# Designing a minibinder against a RimJ/RimL family N-acetyltransferase

A leucine on a helix otherwise rich in charged and polar side chains marks this binding site. The target is a bacterial RimJ/RimL family protein N-acetyltransferase, and the binder is a 66-residue minibinder. Every structure and outcome here comes from computation, and none from a laboratory measurement.

Target sequence: MAYDLLTFSREIDSEVTLRTLRARDATALYALIDGNRAHLREWLPFVDDAQDVTDTQRFILEAAQLADDQKSMAAGIWDGGILAGVIGLMEISVRNRKAEIGYWLAAEHQGRGLVTRACRALITYAFDTVRLHRVEIYCAPENTRSRAIPERLGFVIEGTLREAEWLYDHYVDNVLYAMLAPAWDASS

Starting binder sequence: MFFRFDLDDDIERVMDLFLDLQKNNDPETFKRMVEEFVKFVEENSDDPDFVTKVRRLYEFFLELLE

The two are predicted to dock like this:
């Protein structure tokens, strides 16, 4: 395979870069999560687990190990050199040529199309470089901000997975959005 | 499960060990102890995939010392 998830980097435009998180990014990641806890906690199950820099360090080290194994990758969304959020490929299946995409953004960086642009770049990488056939996005039905991304990008809803995710003290449903490589090629 | 990772149990235990050693030791001592552990694994394990993953984990921790 002519790609390396650990060294993934894309300049989306003159001010926004995606690049795989490395251990040296742990302090910035912690500061971003800590400054956005209430916002992130609404839909993301990991926020309470991030209690100091060593917790984000562990996350990045685990992500790096899985990226080395071609199983996932987590990239920072960098706006002018400032970490604004995270986007990644999860559950990469070489056999089935598919993966999941996940993302989150700090509240102060919303409203500028950052996630949409990041997703577009990552989807194109997944289809053109990783040679996947299918990418999936799972969103809670009530998470309208997250759902707007795959809807804007032309994903197809394939169903609702009832009570599929444990979120702190309750289950939430997940709406499954999917994009296939031929559809992406036709629209680009 | 957004950004939840499912590492192999043995690699997860090594990760926990390295993080604990890092937390409780100065950087030079940490580096020496981890190098000794990696050498032990290389000399004694009959699982080459495990050996490779342990060495790669060590390399990722070295980035923290930069």
């Amino acid at each position: 395979m002519a790609y390396d998830l650990l060294t993934f980097s894309r300049e989306i435009d003159s001010e926004v870069t995606l690049r795989t998180l490395r251990a040296r990014d742990a302090t910035a990641l912690y500061a971003l999560i800590d400054g956005n806890r209430a916002h992130l906690r609404e839909w993301l199950p990991f926020v309470d687990d991030a209690q100091d820099v060593t917790d984000t360090q562990r996350f990045i080290l685990e992500a790096a190990q899985l990226a080395d194994d071609q199983k996932s990758m987590a990239a920072g969304i960098w706006d002018g050199g400032i970490l604004a959020g995270v986007i990644g490929l999860m559950e990469i299946s070489v056999r089935n040529r598919k993966a999941e995409i996940g993302y989150w953004l700090a509240a102060e960086h919303q409203g500028r199309g950052l996630v949409t642009r990041a997703c577009r770049a990552l989807i194109t990488y997944a289809f053109d470089t990783v040679r996947l056939h299918r990418v999936e996005i799972y969103c809670a039905p009530e998470n309208t901000r997250s759902r707007a991304i795959p809807e804007r990008l032309g994903f197809v809803i394939e169903g609702t997975l009832r009570e599929a995710e444990w979120l702190y003290d309750h289950y939430v449903d997940n709406v499954l959005y999917a994009m296939l490589a031929p559809a992406w090629d036709a629209s680009s | 499960m957004f950004f939840r990772f499912d590492l192999d149990d043995d690699i997860e235990r090594v990760m926990d060990l390295f993080l604990d050693l890092q937390k409780n030791n100065d950087p030079e001592t940490f580096k020496r102890m981890v190098e000794e552990f990696v050498k032990f694994v290389e000399e004694n394990s009959d699982d080459p995939d495990f050996v490779t993953k342990v060495r790669r984990l060590y390399e990722f921790f070295l980035e923290l010392l930069e």

That leucine is the target's L61, with Q57, R58, E62, Q65, D68 and D69 along the same helical stretch. The binder meets this stretch with its helices 1 and 3, while its N-terminal loop reaches toward the target's strands. Each trial changes the binder and is compared with the parent sequence, the best design up to that point.

## The binder's helices near target L61 and Q57

Q: What happens when F61R and E63V are made together in helix 3?

A: Binder F61 packs against target L61, and binder E63 forms a salt bridge with target R22. The calculation disfavors the pair, and the parent sequence stays. The variant has no reliably predicted pose. Placing a charge against a leucine could be costly, as could removing an arginine's acidic partner, but this trial cannot separate the two.

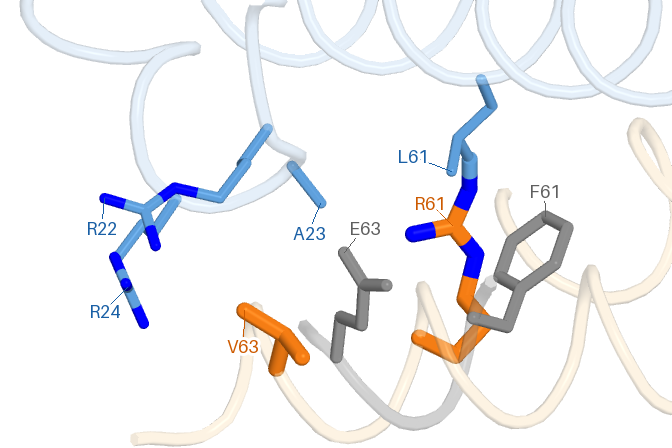
F61R and E63V with target R22, A23, R24 and L61; in the close-ups, old side chains are gray, new ones orange and target residues blue. The close-ups each come from a single predicted structure, whose polar contacts are dashed; the discussion ignores those that don't recur across predictions.

Q: How does Q22F, in helix 1, fare?

A: Binder Q22 only grazes target Q57. The change is favored by the calculation and enters the parent sequence. The phenylalanine makes just as little contact with Q57, while binder F2 and R56 lose their packing against target L44 and D68, respectively. These contacts do not explain the gain.

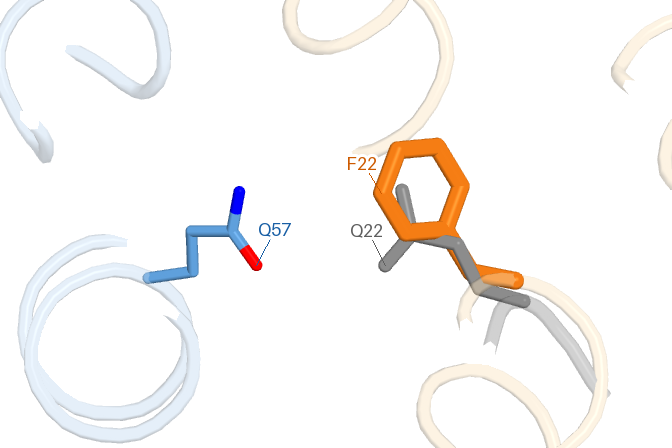
Q22F with target Q57.

## The N-terminal loop and helix 1

Q: What does F2E do at the tip of the loop?

A: Binder F2 rests on G102, in a target strand. Glutamate is disfavored by the calculation and is not kept. The model cannot place this variant with confidence. A glycine leaves room for a flat ring to lie against the strand, so the loop may depend on that nonpolar contact in this parent sequence.

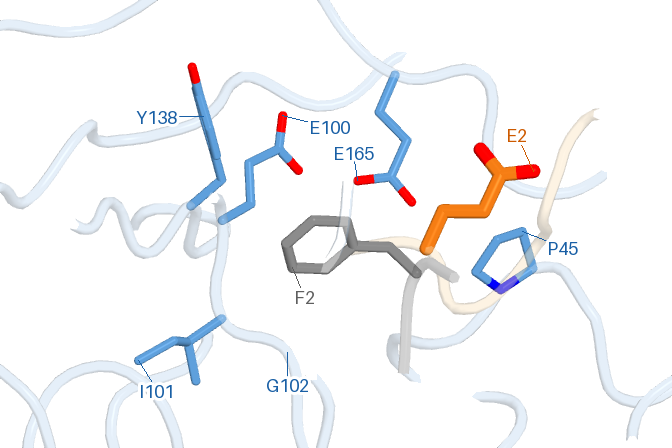
F2E with target P45, G102, Y138 and E165 among the surrounding residues.

Q: And R4K, two residues along?

A: Binder R4 brushes target E91. The calculation is indifferent to the change, so arginine remains. Lysine finds no stable partner on the target. Elsewhere, binder R56 regains its packing on target D68, and binder D49 comes near the similarly charged target D69. Position 4 seems too peripheral for the choice between these basic residues to matter.

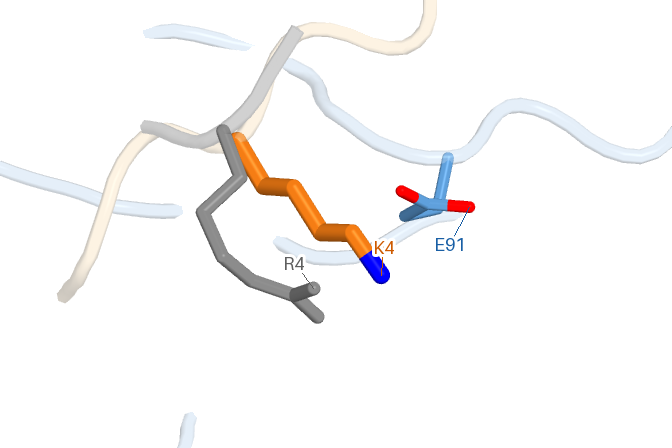
R4K with target E91.

Q: What comes of L19Y in helix 1?

A: Binder L19 packs against target R58, whose side chain has a nonpolar stem beneath its charged tip. The calculation disfavors tyrosine, and leucine stays. No dependable pose emerges. A larger, more rigid ring may fit poorly where the two helices meet, though there is no reliable structure to confirm this.

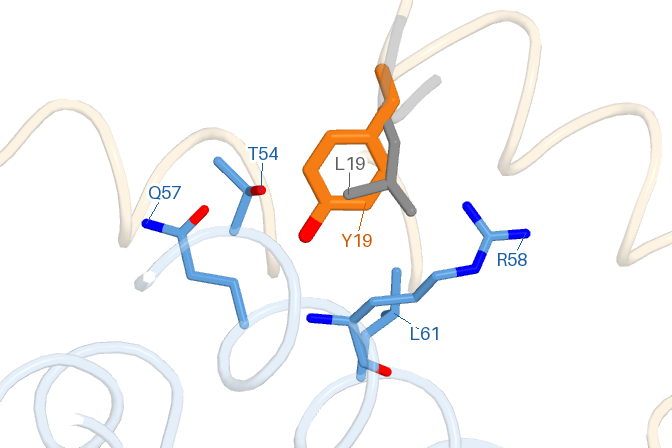
L19Y with target T54, Q57, R58 and L61.

Q: Back in the loop, what is the effect of F5L?

A: Binder F5 lies against target F59, E62, A63 and L66. Leucine is neither favored nor disfavored, and the parent sequence is unchanged. It keeps F59, E62 and L66 but gives up A63, while binder L7 loses its contact with target E62. A smaller hydrophobic side chain apparently covers this patch about as well as the ring.

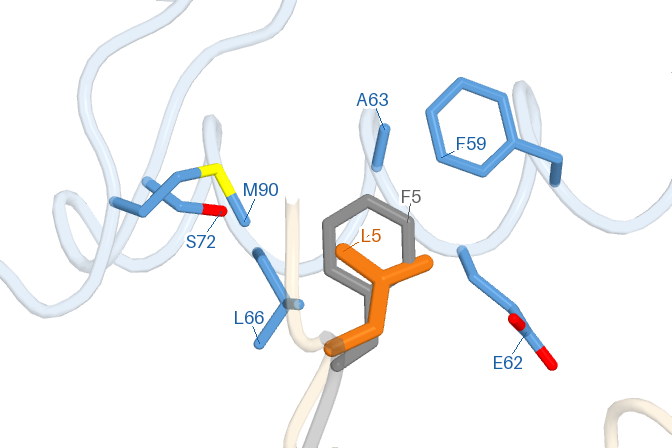
F5L with target F59, E62, A63, L66, S72 and M90.

Q: How do I11L and F40Y perform together?

A: Binder I11, in helix 1, packs on target Q65, whereas F40, in helix 2, has no consistent contact with the target. The calculation favors the pair, and both are carried forward. L11 still packs on Q65, Y40 stays off the interface, and binder F5 loses its contact with target E62. Leucine generally suits a helix better than isoleucine, so the benefit may lie within the binder, but neither change can be credited alone.

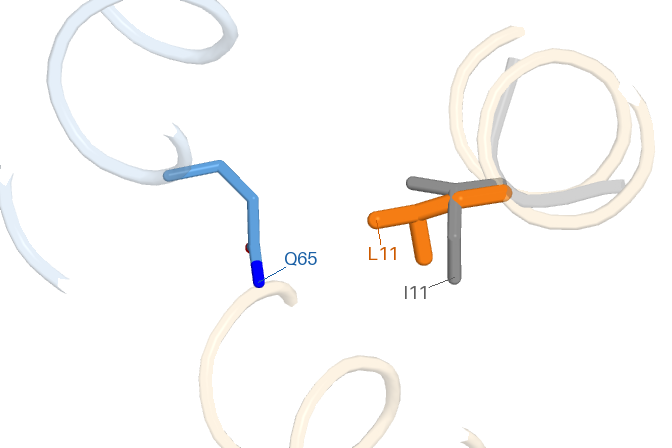
I11L with target Q65.

## Helix 3 along the target surface

Q: What follows from F60N?

A: Binder F60 spans target L6, A64, Q65 and D68. This change is disfavored by the calculation, so phenylalanine is retained. Asparagine makes a hydrogen bond to D68 but loses the ring's packing. Binder R56 adds packing on target D68, and binder E63 on target R22. The likely lesson is that a small polar side chain cannot replace broad nonpolar coverage here, even when it finds a partner.

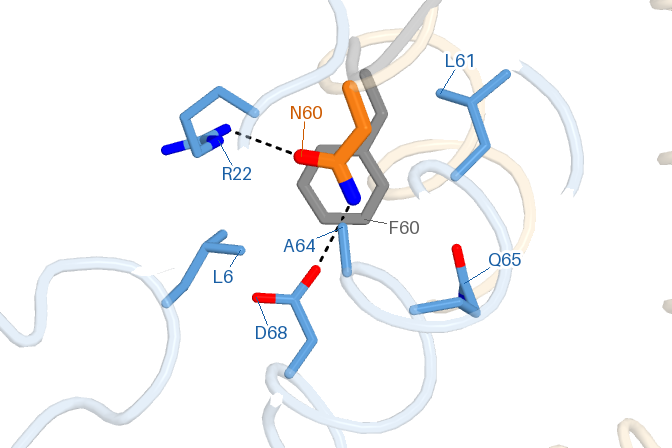
F60N with target L6, R22, L61, A64, Q65 and D68.

Q: What about F61K combined with L64Y?

A: Binder F61 contacts target L61, and binder L64 sits against target A23 and Q57. The calculation strongly disfavors the combination, and it is dropped. The complex has no trustworthy predicted arrangement. As with F61R, a positive charge replaces a ring that faced a leucine, while tyrosine may crowd the space beside A23. Either change or both could be responsible.

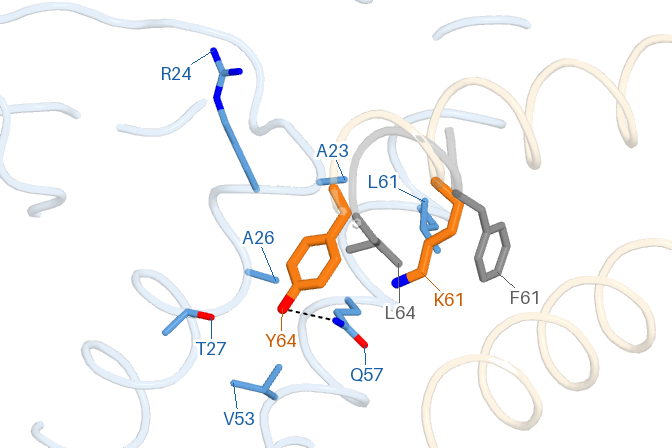
L64Y and F61K with target A23, R24, Q57 and L61 among the nearby residues.

Q: How does L64Q do as a single change?

A: It replaces the same binder leucine, which packs on target A23 and Q57. Glutamine is disfavored by the calculation, leaving the parent sequence as it is. Yet it keeps both contacts and adds a hydrogen bond to Q57, which binder L19 now touches too. Partly burying an amide may cost more than the bond returns, suggesting that this spot prefers a nonpolar side chain.

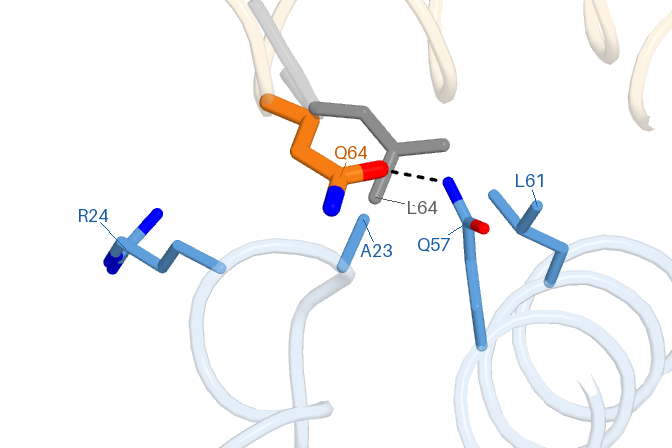
L64Q with target A23, R24, Q57 and L61.

Q: What results from M15F, K53D and L64Y at once?

A: Binder M15 packs on target L61 and E62, and binder L64 on target A23 and Q57. Binder K53 forms a salt bridge with target D69 and a backbone hydrogen bond with Q65, though it also lies near the positive K71. The set is strongly disfavored, and none of it is kept. The model settles on no convincing pose. Aspartate could repel D69, and either new ring could be too bulky. L64Y appears in both strongly disfavored variants, which makes it suspect, but it is never tested alone.

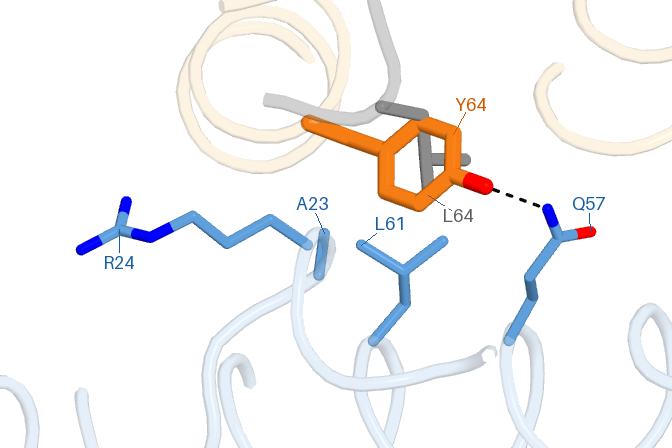
L64Y with target A23, R24, Q57 and L61.

Q: What does T52Y bring to helix 3?

A: Binder T52 makes no lasting contact with the target. The calculation favors tyrosine, which joins the parent sequence. Y52 forms a hydrogen bond with target D68, probably because its longer side chain bridges a gap that threonine cannot. Binder F2 also gains packing on target W104, and binder E66 a salt bridge with target R24. Unlike F60N, this change adds a polar contact without giving up packing at its own position.

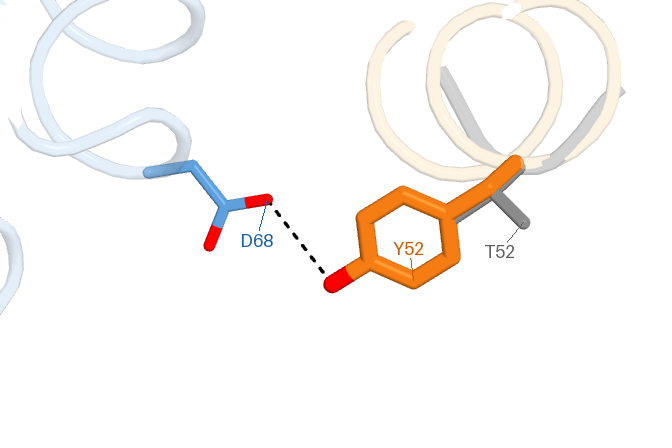
T52Y with target D68.

## The target helix from R58 to L66

Q: How is the combination of F5Y, V34A and F61M judged?

A: Binder F5 now packs on target F59, A63, L66, S72 and A74. Binder V34, in helix 2, has no regular target contact, and binder F61 lies on target L61. Together the changes are favored by the calculation, and all three go forward.

Y5 keeps only L66, A34 stays off the interface, and M61 still meets target L61, now joined by binder L19 and L57. In the loop, binder F2 gains target F59, F3 loses V86, and L7 loses Q65 and L66. Flexible methionine may let the helices close around L61 while remaining nonpolar, unlike arginine or lysine. Its contribution is not isolated, however.

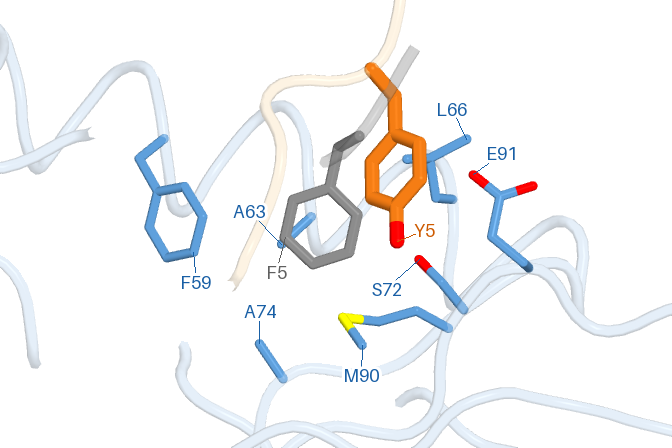
F5Y with target F59, A63, L66, S72, A74, M90 and E91.

Q: What is the outcome of M15I?

A: Binder M15 touches target L61 and E62. The calculation favors isoleucine, and it becomes part of the parent sequence. I15 holds both contacts and adds target R58. Binder L7 recovers target Q65 and L66, and binder E12 packs on target E62. A compact, branched side chain may seat helix 1 more snugly against this surface.

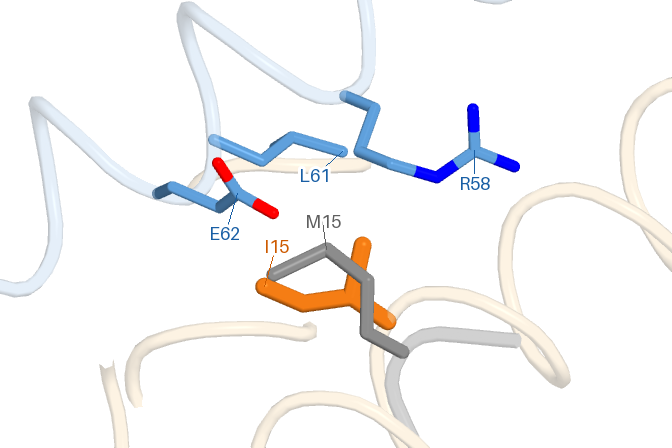
M15I with target R58, L61 and E62.

## Charged residues and the loop tip

Q: What happens with R56L?

A: Binder R56 forms a salt bridge with target D68. Leucine is disfavored by the calculation, so arginine stays. L56 packs on D68 but cannot pair with its charge. Binder L19, Y52 and F60 gain packing on target T54, D68 and R22, respectively, while binder K53 loses its packing on Q65 and F60 loses D68. The reshuffled packing apparently fails to make up for the salt bridge.

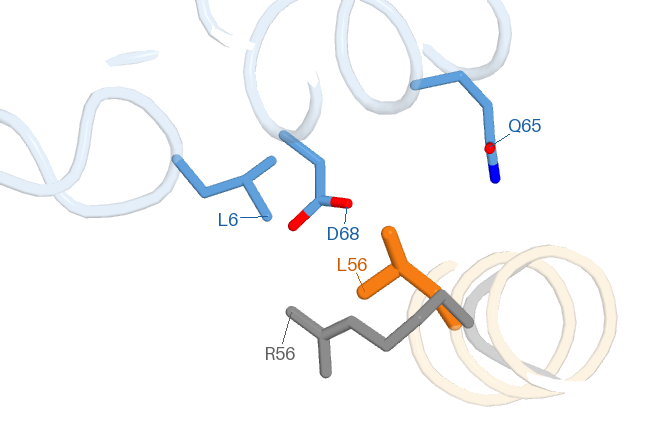
R56L with target L6, Q65 and D68.

Q: What does F2E do when paired with D16S?

A: Binder F2 now packs on target V86 and G102, and binder D16 forms a salt bridge with target R58. The calculation rates the variant level with the parent sequence, and neither change is adopted. E2 packs on target P45, close to the similarly charged E165. S16 makes a hydrogen bond to R58, and binder E12 loses its packing on target E62. F2E was disfavored earlier, so the revised helical interface may rely less on the loop tip, although D16S could also be compensating.

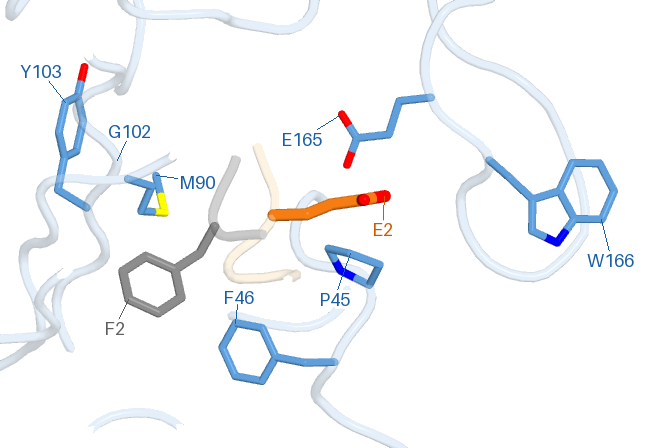
F2E with target P45, F46, G102 and E165 among the neighboring residues.

## The complete interface

The best design overall is the parent sequence that results from M15I. It carries F5Y, I11L, M15I, Q22F, V34A, F40Y, T52Y and F61M. The calculation strongly favors it over the starting binder and predicts its interface with confidence.

Final binder sequence: MFFRYDLDDDLERVIDLFLDLFKNNDPETFKRMAEEFVKYVEENSDDPDFVYKVRRLYEFMLELLE

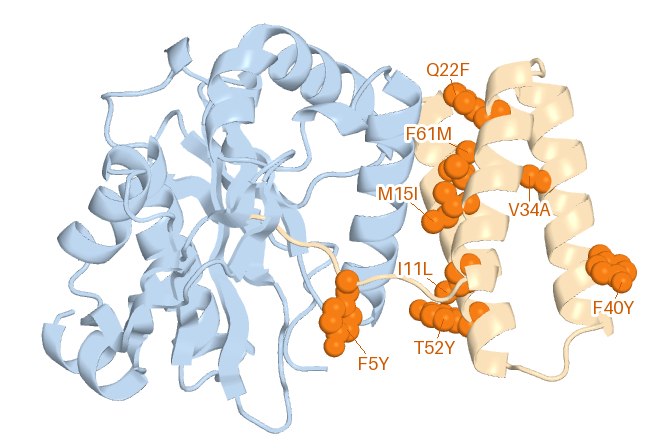
The whole final complex, with the target pale blue, the binder pale orange and side chains that differ from the start shown as orange spheres.

## What this target wants from a binder

The predictions favor nonpolar side chains of moderate size around target L61, supplied here by binder I15, L19 and M61. They also favor a broad ring at binder position 60, over target L6, A64 and D68, and leucine at position 64, against target A23 and Q57.

Around this core, the modelled interface pairs opposite charges: binder R56 with target D68, K53 with D69, D16 with R58, E63 with R22 and R24, and E66 with R24. Only R56 is tested alone, and the calculation prefers it to leucine. Tyrosine at binder position 52 is favored too, although its hydrogen bond to target D68 is not a steady feature of the final model.

The binder's loop appears more tolerant. Position 4 accepts lysine, position 5 accepts leucine, and the value of F2 depends on the rest of the sequence.

The predictions argue against tyrosine at binder position 19 and against trading the nonpolar side chains at 60 or 64 for amides, even when a hydrogen bond results. Positive charge at 61 and tyrosine at 64 also deserve caution, though that evidence comes only from combined changes.